Mutating a minibinder against a Bacillaceae nucleotidyltransferase domain-containing protein

Target sequence: MSRHELRDHNLPKERDKLLQCILNDLTNDPDVLGIYLGGSLAKGNYDRYSDIDLHIIVSPESRNEFIRNKCVRPRKWGTVLFFEGHPSTPVIVSHFDCFVKVDTFYKEPGELTPLSLAVWIESTL

Starting binder: MSEADIQLLAYIKKFASKLEEVAKLLIEYGPDKEEAESMFDGLLEFLQPRIEDFESRAKESGNEELIESFADLKEKIEELKEKIASQ

Folding the sequences together gives this model.
């Protein structure tokens, strides 16, 4: 409801369309506990160059499965030209054919910090 | 009520709702009780400038609904702290 109004107001058309696909997929997943955008959170070089900095909070029981499938799931969101990242890490960079780059971070609740929680709240206002 | 007042009211309510969502996450999936309390307290420290901004704008508005909505937020924060402490 108000989430859609805010996104339409603040994002470029191609990024909005891809983000909407991402959110539609993830909000229907019972193992996804939370989703937030963290464009100003830098944990390496990935954050500096992403168009979408996507943080997905997943159930502890499913965390490894999300990581195992991190190069599969983004193909549901759009056409991926290529991926960047190590096989075993909870991070993957997806380069879509619309020239939007999505940095995806999987974490379970126990990996959250006060700062990441604050970013989650502020990013969804 | 002005458009700015309507937006501020919505922001305060959304902020309270997100705090509740985080508290539920900490209770259901988080660390032990002491760590969950510390995480929530640390979160509130980061959010303190936002909370102070809500207070100032509500008071400056002179709008009783906004002032009450901010008071409700403060009460909700204490309620959530208690829920985490009593798990």
């Amino acid at each position: 409801m108000s989430r859609h109004e805010l996104r339409d107001h603040n994002l470029p058309k191609e990024r909005d369309k891809l983000l909407q696909c991402i959110l539609n997929d993830l909000t229907n997943d019972p193992d996804v506990l939370g989703i937030y955008l963290g464009g100003s959170l830098a944990k390496g070089n990935y954050d500096r160059y992403s168009d979408i900095d996507l943080h997905i909070i997943v159930s502890p029981e499913s965390r490894n499965e999300f990581i195992r499938n991190k190069c599969v799931r983004p193909r549901k969101w759009g056409t991926v030209l290529f991926f960047e990242g190590h096989p075993s890490t909870p991070v993957i960079v997806s380069h879509f054919d619309c020239f939007v780059k999505v940095d995806t971070f999987y974490k379970e609740p126990g990996e959250l910090t006060p700062l990441s929680l604050a970013v989650w709240i502020e990013s969804t206002l | 009520m002005s458009e700015a007042d309507i937006q501020l009211l919505a922001y305060i309510k959304k902020f309270a709702s997100k705090l509740e969502e985080v508290a539920k996450l900490l209770i259901e999936y988080g660390p032990d009780k002491e760590e969950a309390e510390s995480m929530f307290d640390g979160l509130l420290e980061f959010l303190q400038p936002r909370i102070e901004d809500f207070e100032s704008r509500a008071k400056e508005s002179g709008n009783e609904e906004l002032i009450e909505s901010f008071a409700d937020l403060k009460e909700k924060i204490e309620e959530l702290k208690e829920k985490i402490a009593s798990q």

All structures and binding effects here are computed rather than measured, and they may be mistaken.

1. V22S+Y29R comes out far behind the starting binder in the prediction, with no reliable placement on the target. Both positions lie in the binder's first helix: V22 sat against the target's L117, W120 and I121, and Y29 against its L33, P60 and P109. A small polar serine and a charged arginine probably suit these greasy surfaces poorly. The start remains the running best.

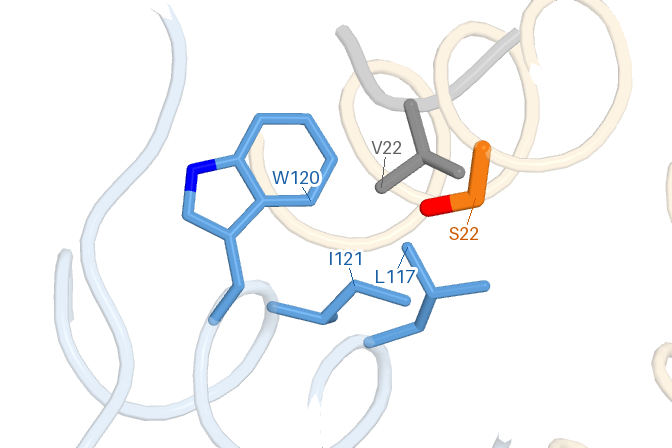
V22S beside target residues L117, W120 and I121, with the old side chain gray, the new one orange and the target blue. Here and below, any dashes link polar atoms that lie close in one sampled model; some don't hold up in repeat predictions, and the text doesn't count them.

2. F15Y+R50Y leaves predicted binding about the same and is not kept. Y15 still touches the target's I121 but loses its L125. In the binder's second helix, the neutral Y50 gives up arginine's salt bridge to the target's E122, which suggests that this charge pair is dispensable.

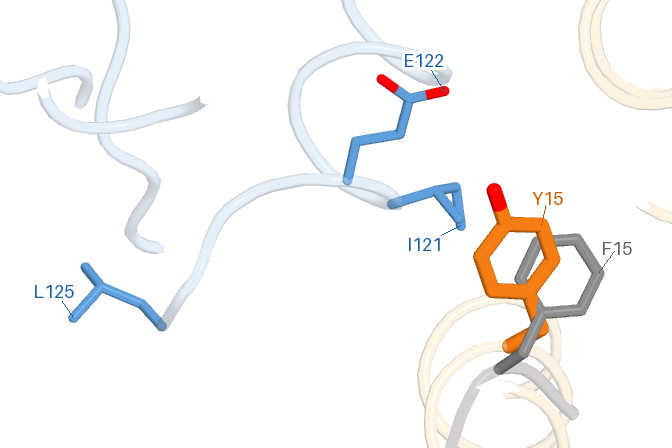
F15Y with target residues I121, E122 and L125.

3. Y29F+R50T comes out level in the prediction, so the start stands. F29 covers the same target residues as tyrosine, L33, P60 and P109, so the ring seems to matter more than the hydroxyl. T50 trades the salt bridge to the target's E122 for a hydrogen bond.

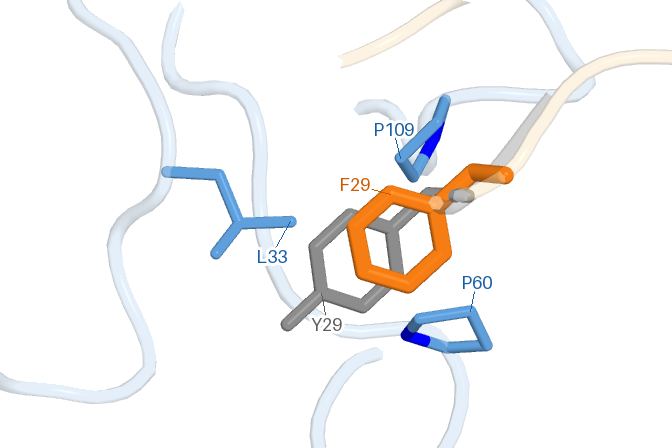
Y29F with target residues L33, P60 and P109.

4. L19F+L47Y is predicted to weaken binding and is dropped. F19 meets the target's I121, as leucine did. Y47 still rests on the target's A118 and I121, adding hydrogen bonds to E122 and the A118 backbone. However, binder K14 and L26 lose their target contacts, perhaps because the added bulk displaces the first helix.

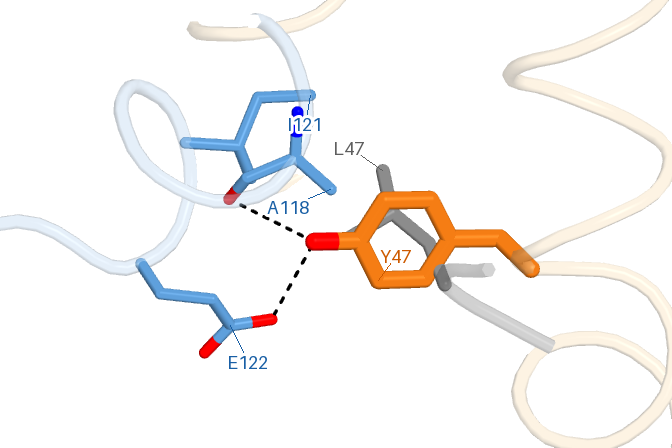
L47Y with target residues A118, I121 and E122.

5. L19F+M39W also falls behind in the prediction. F19 again touches the target's I121, while W39, in the second helix, keeps the target's L112 and exchanges T113 for P114. Binder F15, L25 and L26 all shed contacts. Appearing in both this mutant and the previous one makes L19F a suspect, although it is never tested alone.

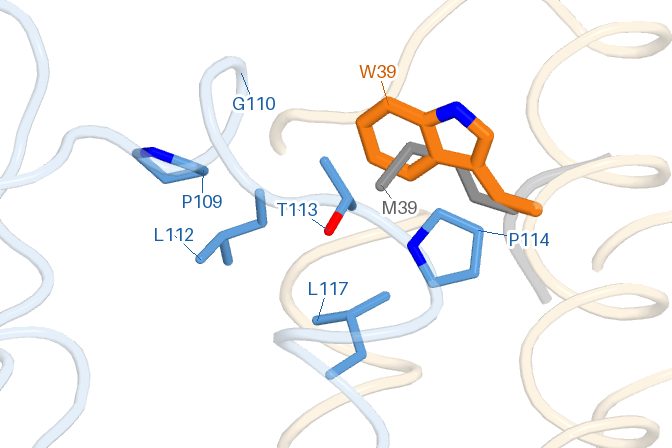
M39W with nearby target residues, including L112, T113 and P114.

6. K18M+E20T is predicted to strengthen binding and becomes the running best. M18, in the first helix, lies against the target's W120, I121 and T124, just as lysine did. Methionine offers similar reach without a charge, a plausible advantage beside tryptophan and isoleucine. Position 20 has no lasting target contact before or after, but its contribution cannot be separated out.

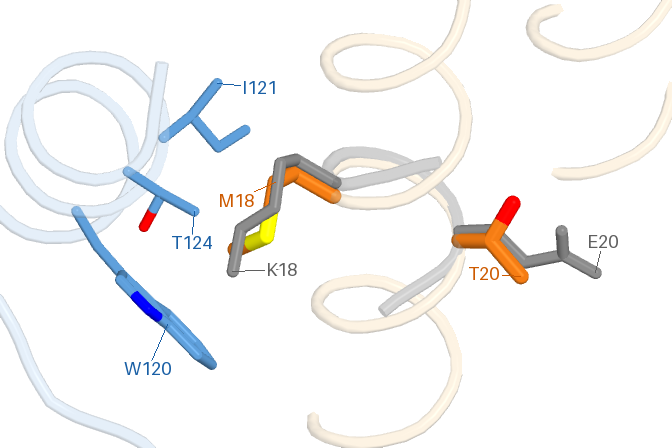
K18M+E20T with target residues W120, I121 and T124.

7. F15W+F46H makes little predicted difference and is set aside. The larger W15 retains the target's I121 but loses L125. In the second helix, H46 occupies phenylalanine's place on the target's P114, L115 and A118, so this patch appears to tolerate a smaller, more polar ring.

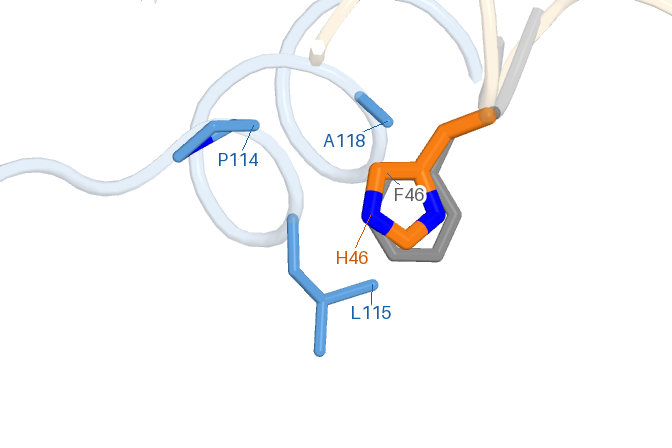
F46H with target residues P114, L115 and A118.

8. L19R+L26I lands far behind the running best in the prediction, and no dependable complex emerges. L19 had rested on the target's I121, whereas L26 only grazed its L117. Placing a charge against isoleucine is the likelier problem, though the branched I26 could also disturb the helix.

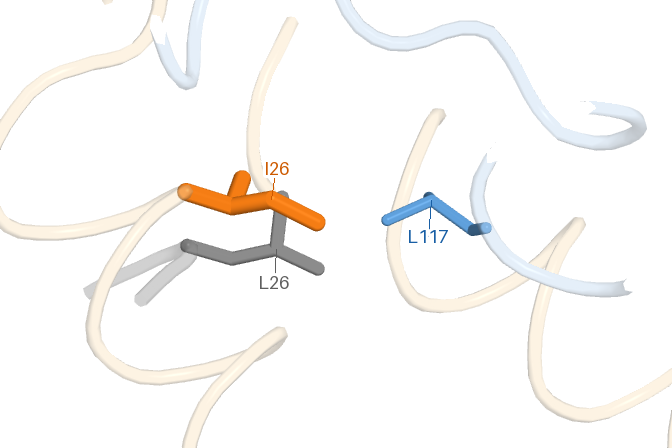
L26I with target residue L117.

9. L25V+F46V comes out ahead in the prediction and is the new running best, retaining K18M+E20T. Position 25 moves from the target's L33, P109 and W120 to its L112, T113 and P114. Position 46 leaves the target's P114, L115 and A118 for I121, and binder M39 gains the target's L117. Such changes suggest that the smaller nonpolar side chains let the whole binder settle differently. Its Y11 now reaches the target's P30 and L33.

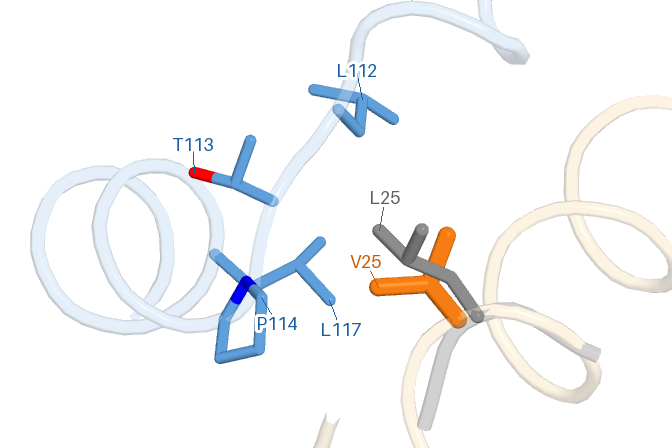
L25V with target residues L112, T113, P114 and L117, the old binder overlaid on the new pose.

10. E21D+L43I is predicted to weaken binding greatly and is discarded. In the first helix, the shorter D21 loses glutamate's contact with the target's P109. In the second, I43 leaves the target's W120 and I121 for P114 and L117, while binder M39 loses L117. Both mutations preserve chemical character, so length and branching probably matter here.

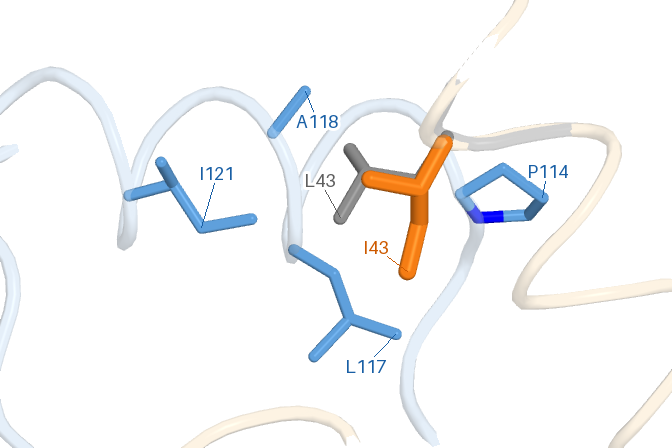
L43I with target residues P114, L117, A118 and I121, the old binder overlaid on the new pose.

11. With E21Q+V25L, the mutant trails the running best in the prediction. The uncharged Q21 touches the target's W120 instead of P109. L25 abandons the target's L112, T113 and P114 and returns to its original partners, L33, P109 and W120. This supports the idea that valine favors the newer seating, although E21Q may share the cost.

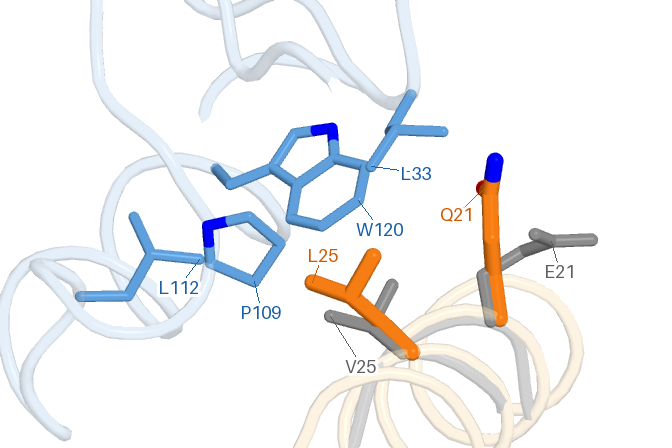
E21Q+V25L with target residues L33, P109, L112 and W120, the old binder overlaid on the new pose.

12. Y11S+V46K is predicted to weaken binding and is not carried forward. Y11, early in the first helix, lay against the target's P30 and L33 and hydrogen-bonded to its V32 backbone. Serine is too short to stand in and only brushes the target's L125. The charged K46 moves from the target's I121 to P114, so either lost anchor could be responsible.

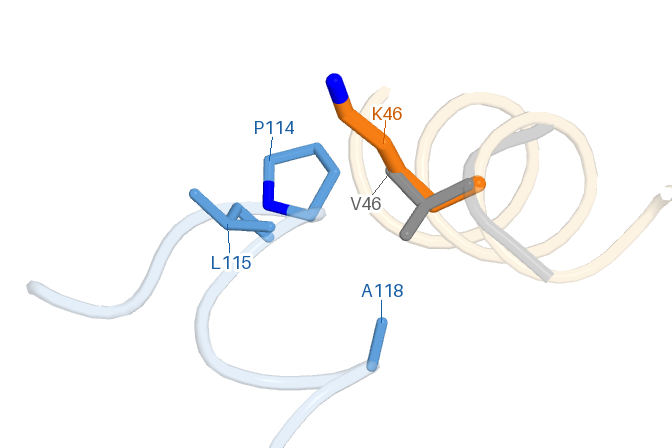
V46K with target residues P114, L115 and A118, the old binder overlaid on the new pose.

13. V46I+L47Y roughly ties in the prediction, leaving the running best in place. I46 shifts from the target's I121 to P114. Y47 gives up leucine's contact with the target's W120, lying on A118, I121 and E122 and forming the hydrogen bonds seen in mutant 4. Those bonds bring no net predicted gain in either pairing.

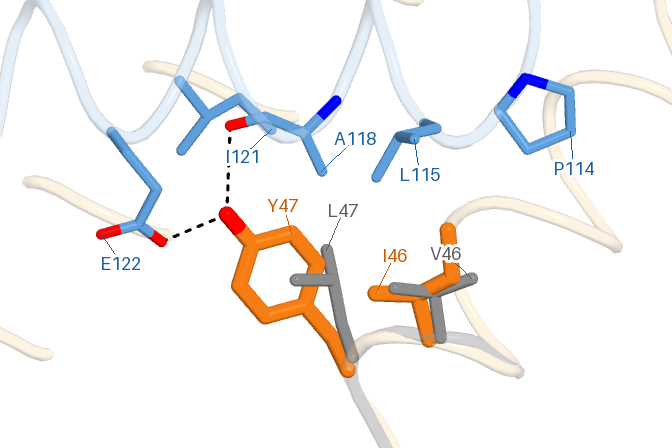
V46I+L47Y with target residues P114, L115, A118, I121 and E122, the old binder overlaid on the new pose.

14. L43R+V46S is predicted to weaken binding sharply, and the binder has no convincing docked position. L43 covered the target's W120 and I121, with V46 also on I121. Arginine and serine remove that nonpolar cover together, probably leaving the second helix with little to hold.

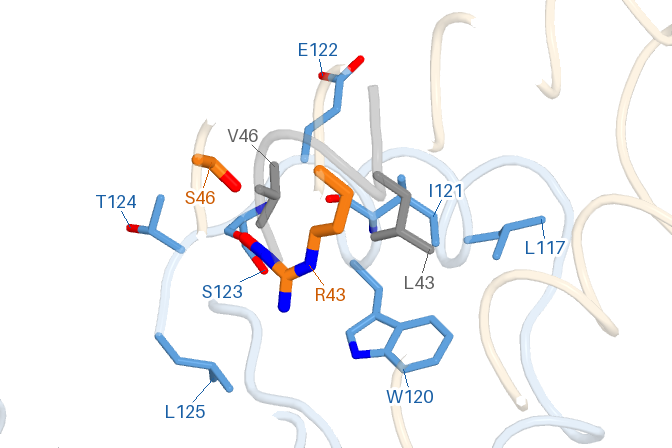
L43R+V46S with target residues including L117, W120 and I121.

15. G30H+M39G leaves the prediction essentially unchanged and is not adopted. In a binder loop, G30 skimmed the target's P114, and H30 now meets its G110. G39 loses methionine's packing on the target's L117, A118 and I121, only grazing P114 and L117. The contacts do not clearly explain why so large a loss is tolerated.

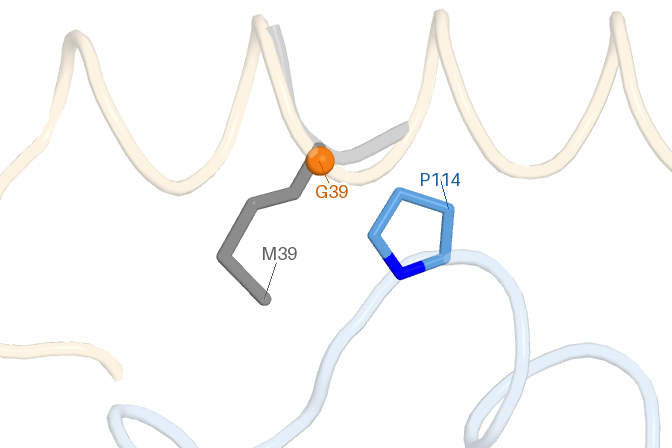
M39G with target residue P114, the old binder overlaid on the new pose.

16. Y11K+D72G comes out behind in the prediction. Like serine, K11 loses tyrosine's hold on the target's P30, V32 and L33, and hardly touches its L125. Position 72, in the third helix, makes no steady target contact either way. Losing the tyrosine is the likelier cause, though glycine could also destabilize that helix.

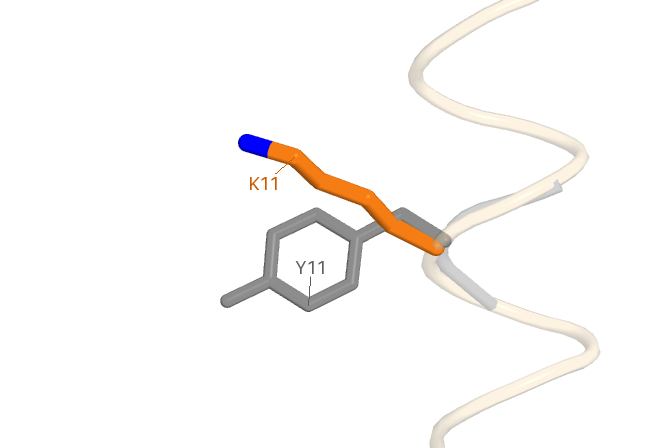
Y11K with the old binder overlaid on the new pose and no target residue near enough to draw.

The best design overall is mutant 9, carrying K18M+E20T+L25V+F46V. It comes out far ahead of the start in the prediction, with a confidently modelled interface.

Final binder: MSEADIQLLAYIKKFASMLTEVAKVLIEYGPDKEEAESMFDGLLEVLQPRIEDFESRAKESGNEELIESFADLKEKIEELKEKIASQ

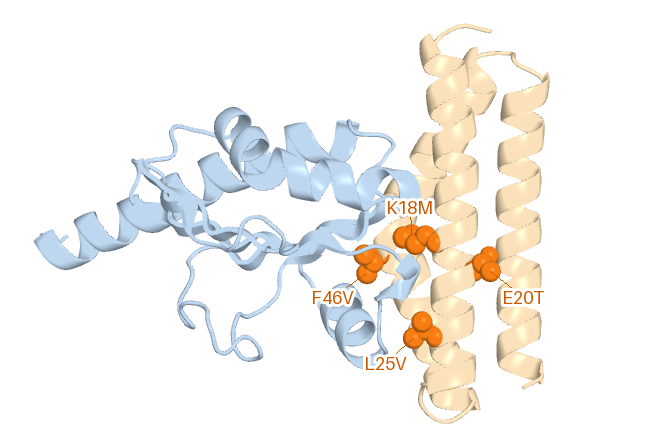
The whole final complex, with the target pale blue, the binder pale orange and side chains that differ from the start as orange spheres.

The predictions favor a mostly nonpolar binder face over the target's helical P114, L117, A118, W120 and I121, extending to its L33 and P109. On the binder's first helix, they favor tyrosine at 11 for ring packing and a backbone hydrogen bond, uncharged methionine at 18, and compact valines at 22 and 25. Binder E21 touches the target's P109, and K14 forms a salt bridge with its D31, though K14 is never mutated. On the second helix, the favored choices are leucine at 43, against the target's W120 and I121, and a small hydrophobe at 46. Binder positions 15, 39 and 50 appear more forgiving.

The predictions argue against charged or small polar side chains at binder positions 11, 19, 22 and 43, against phenylalanine at 19, and against assuming that conservative swaps at 21 and 43 are harmless. Extra hydrogen bonds to the target's E122 show no predicted benefit. Because every mutant changes a pair of residues, these preferences for individual positions remain inferences.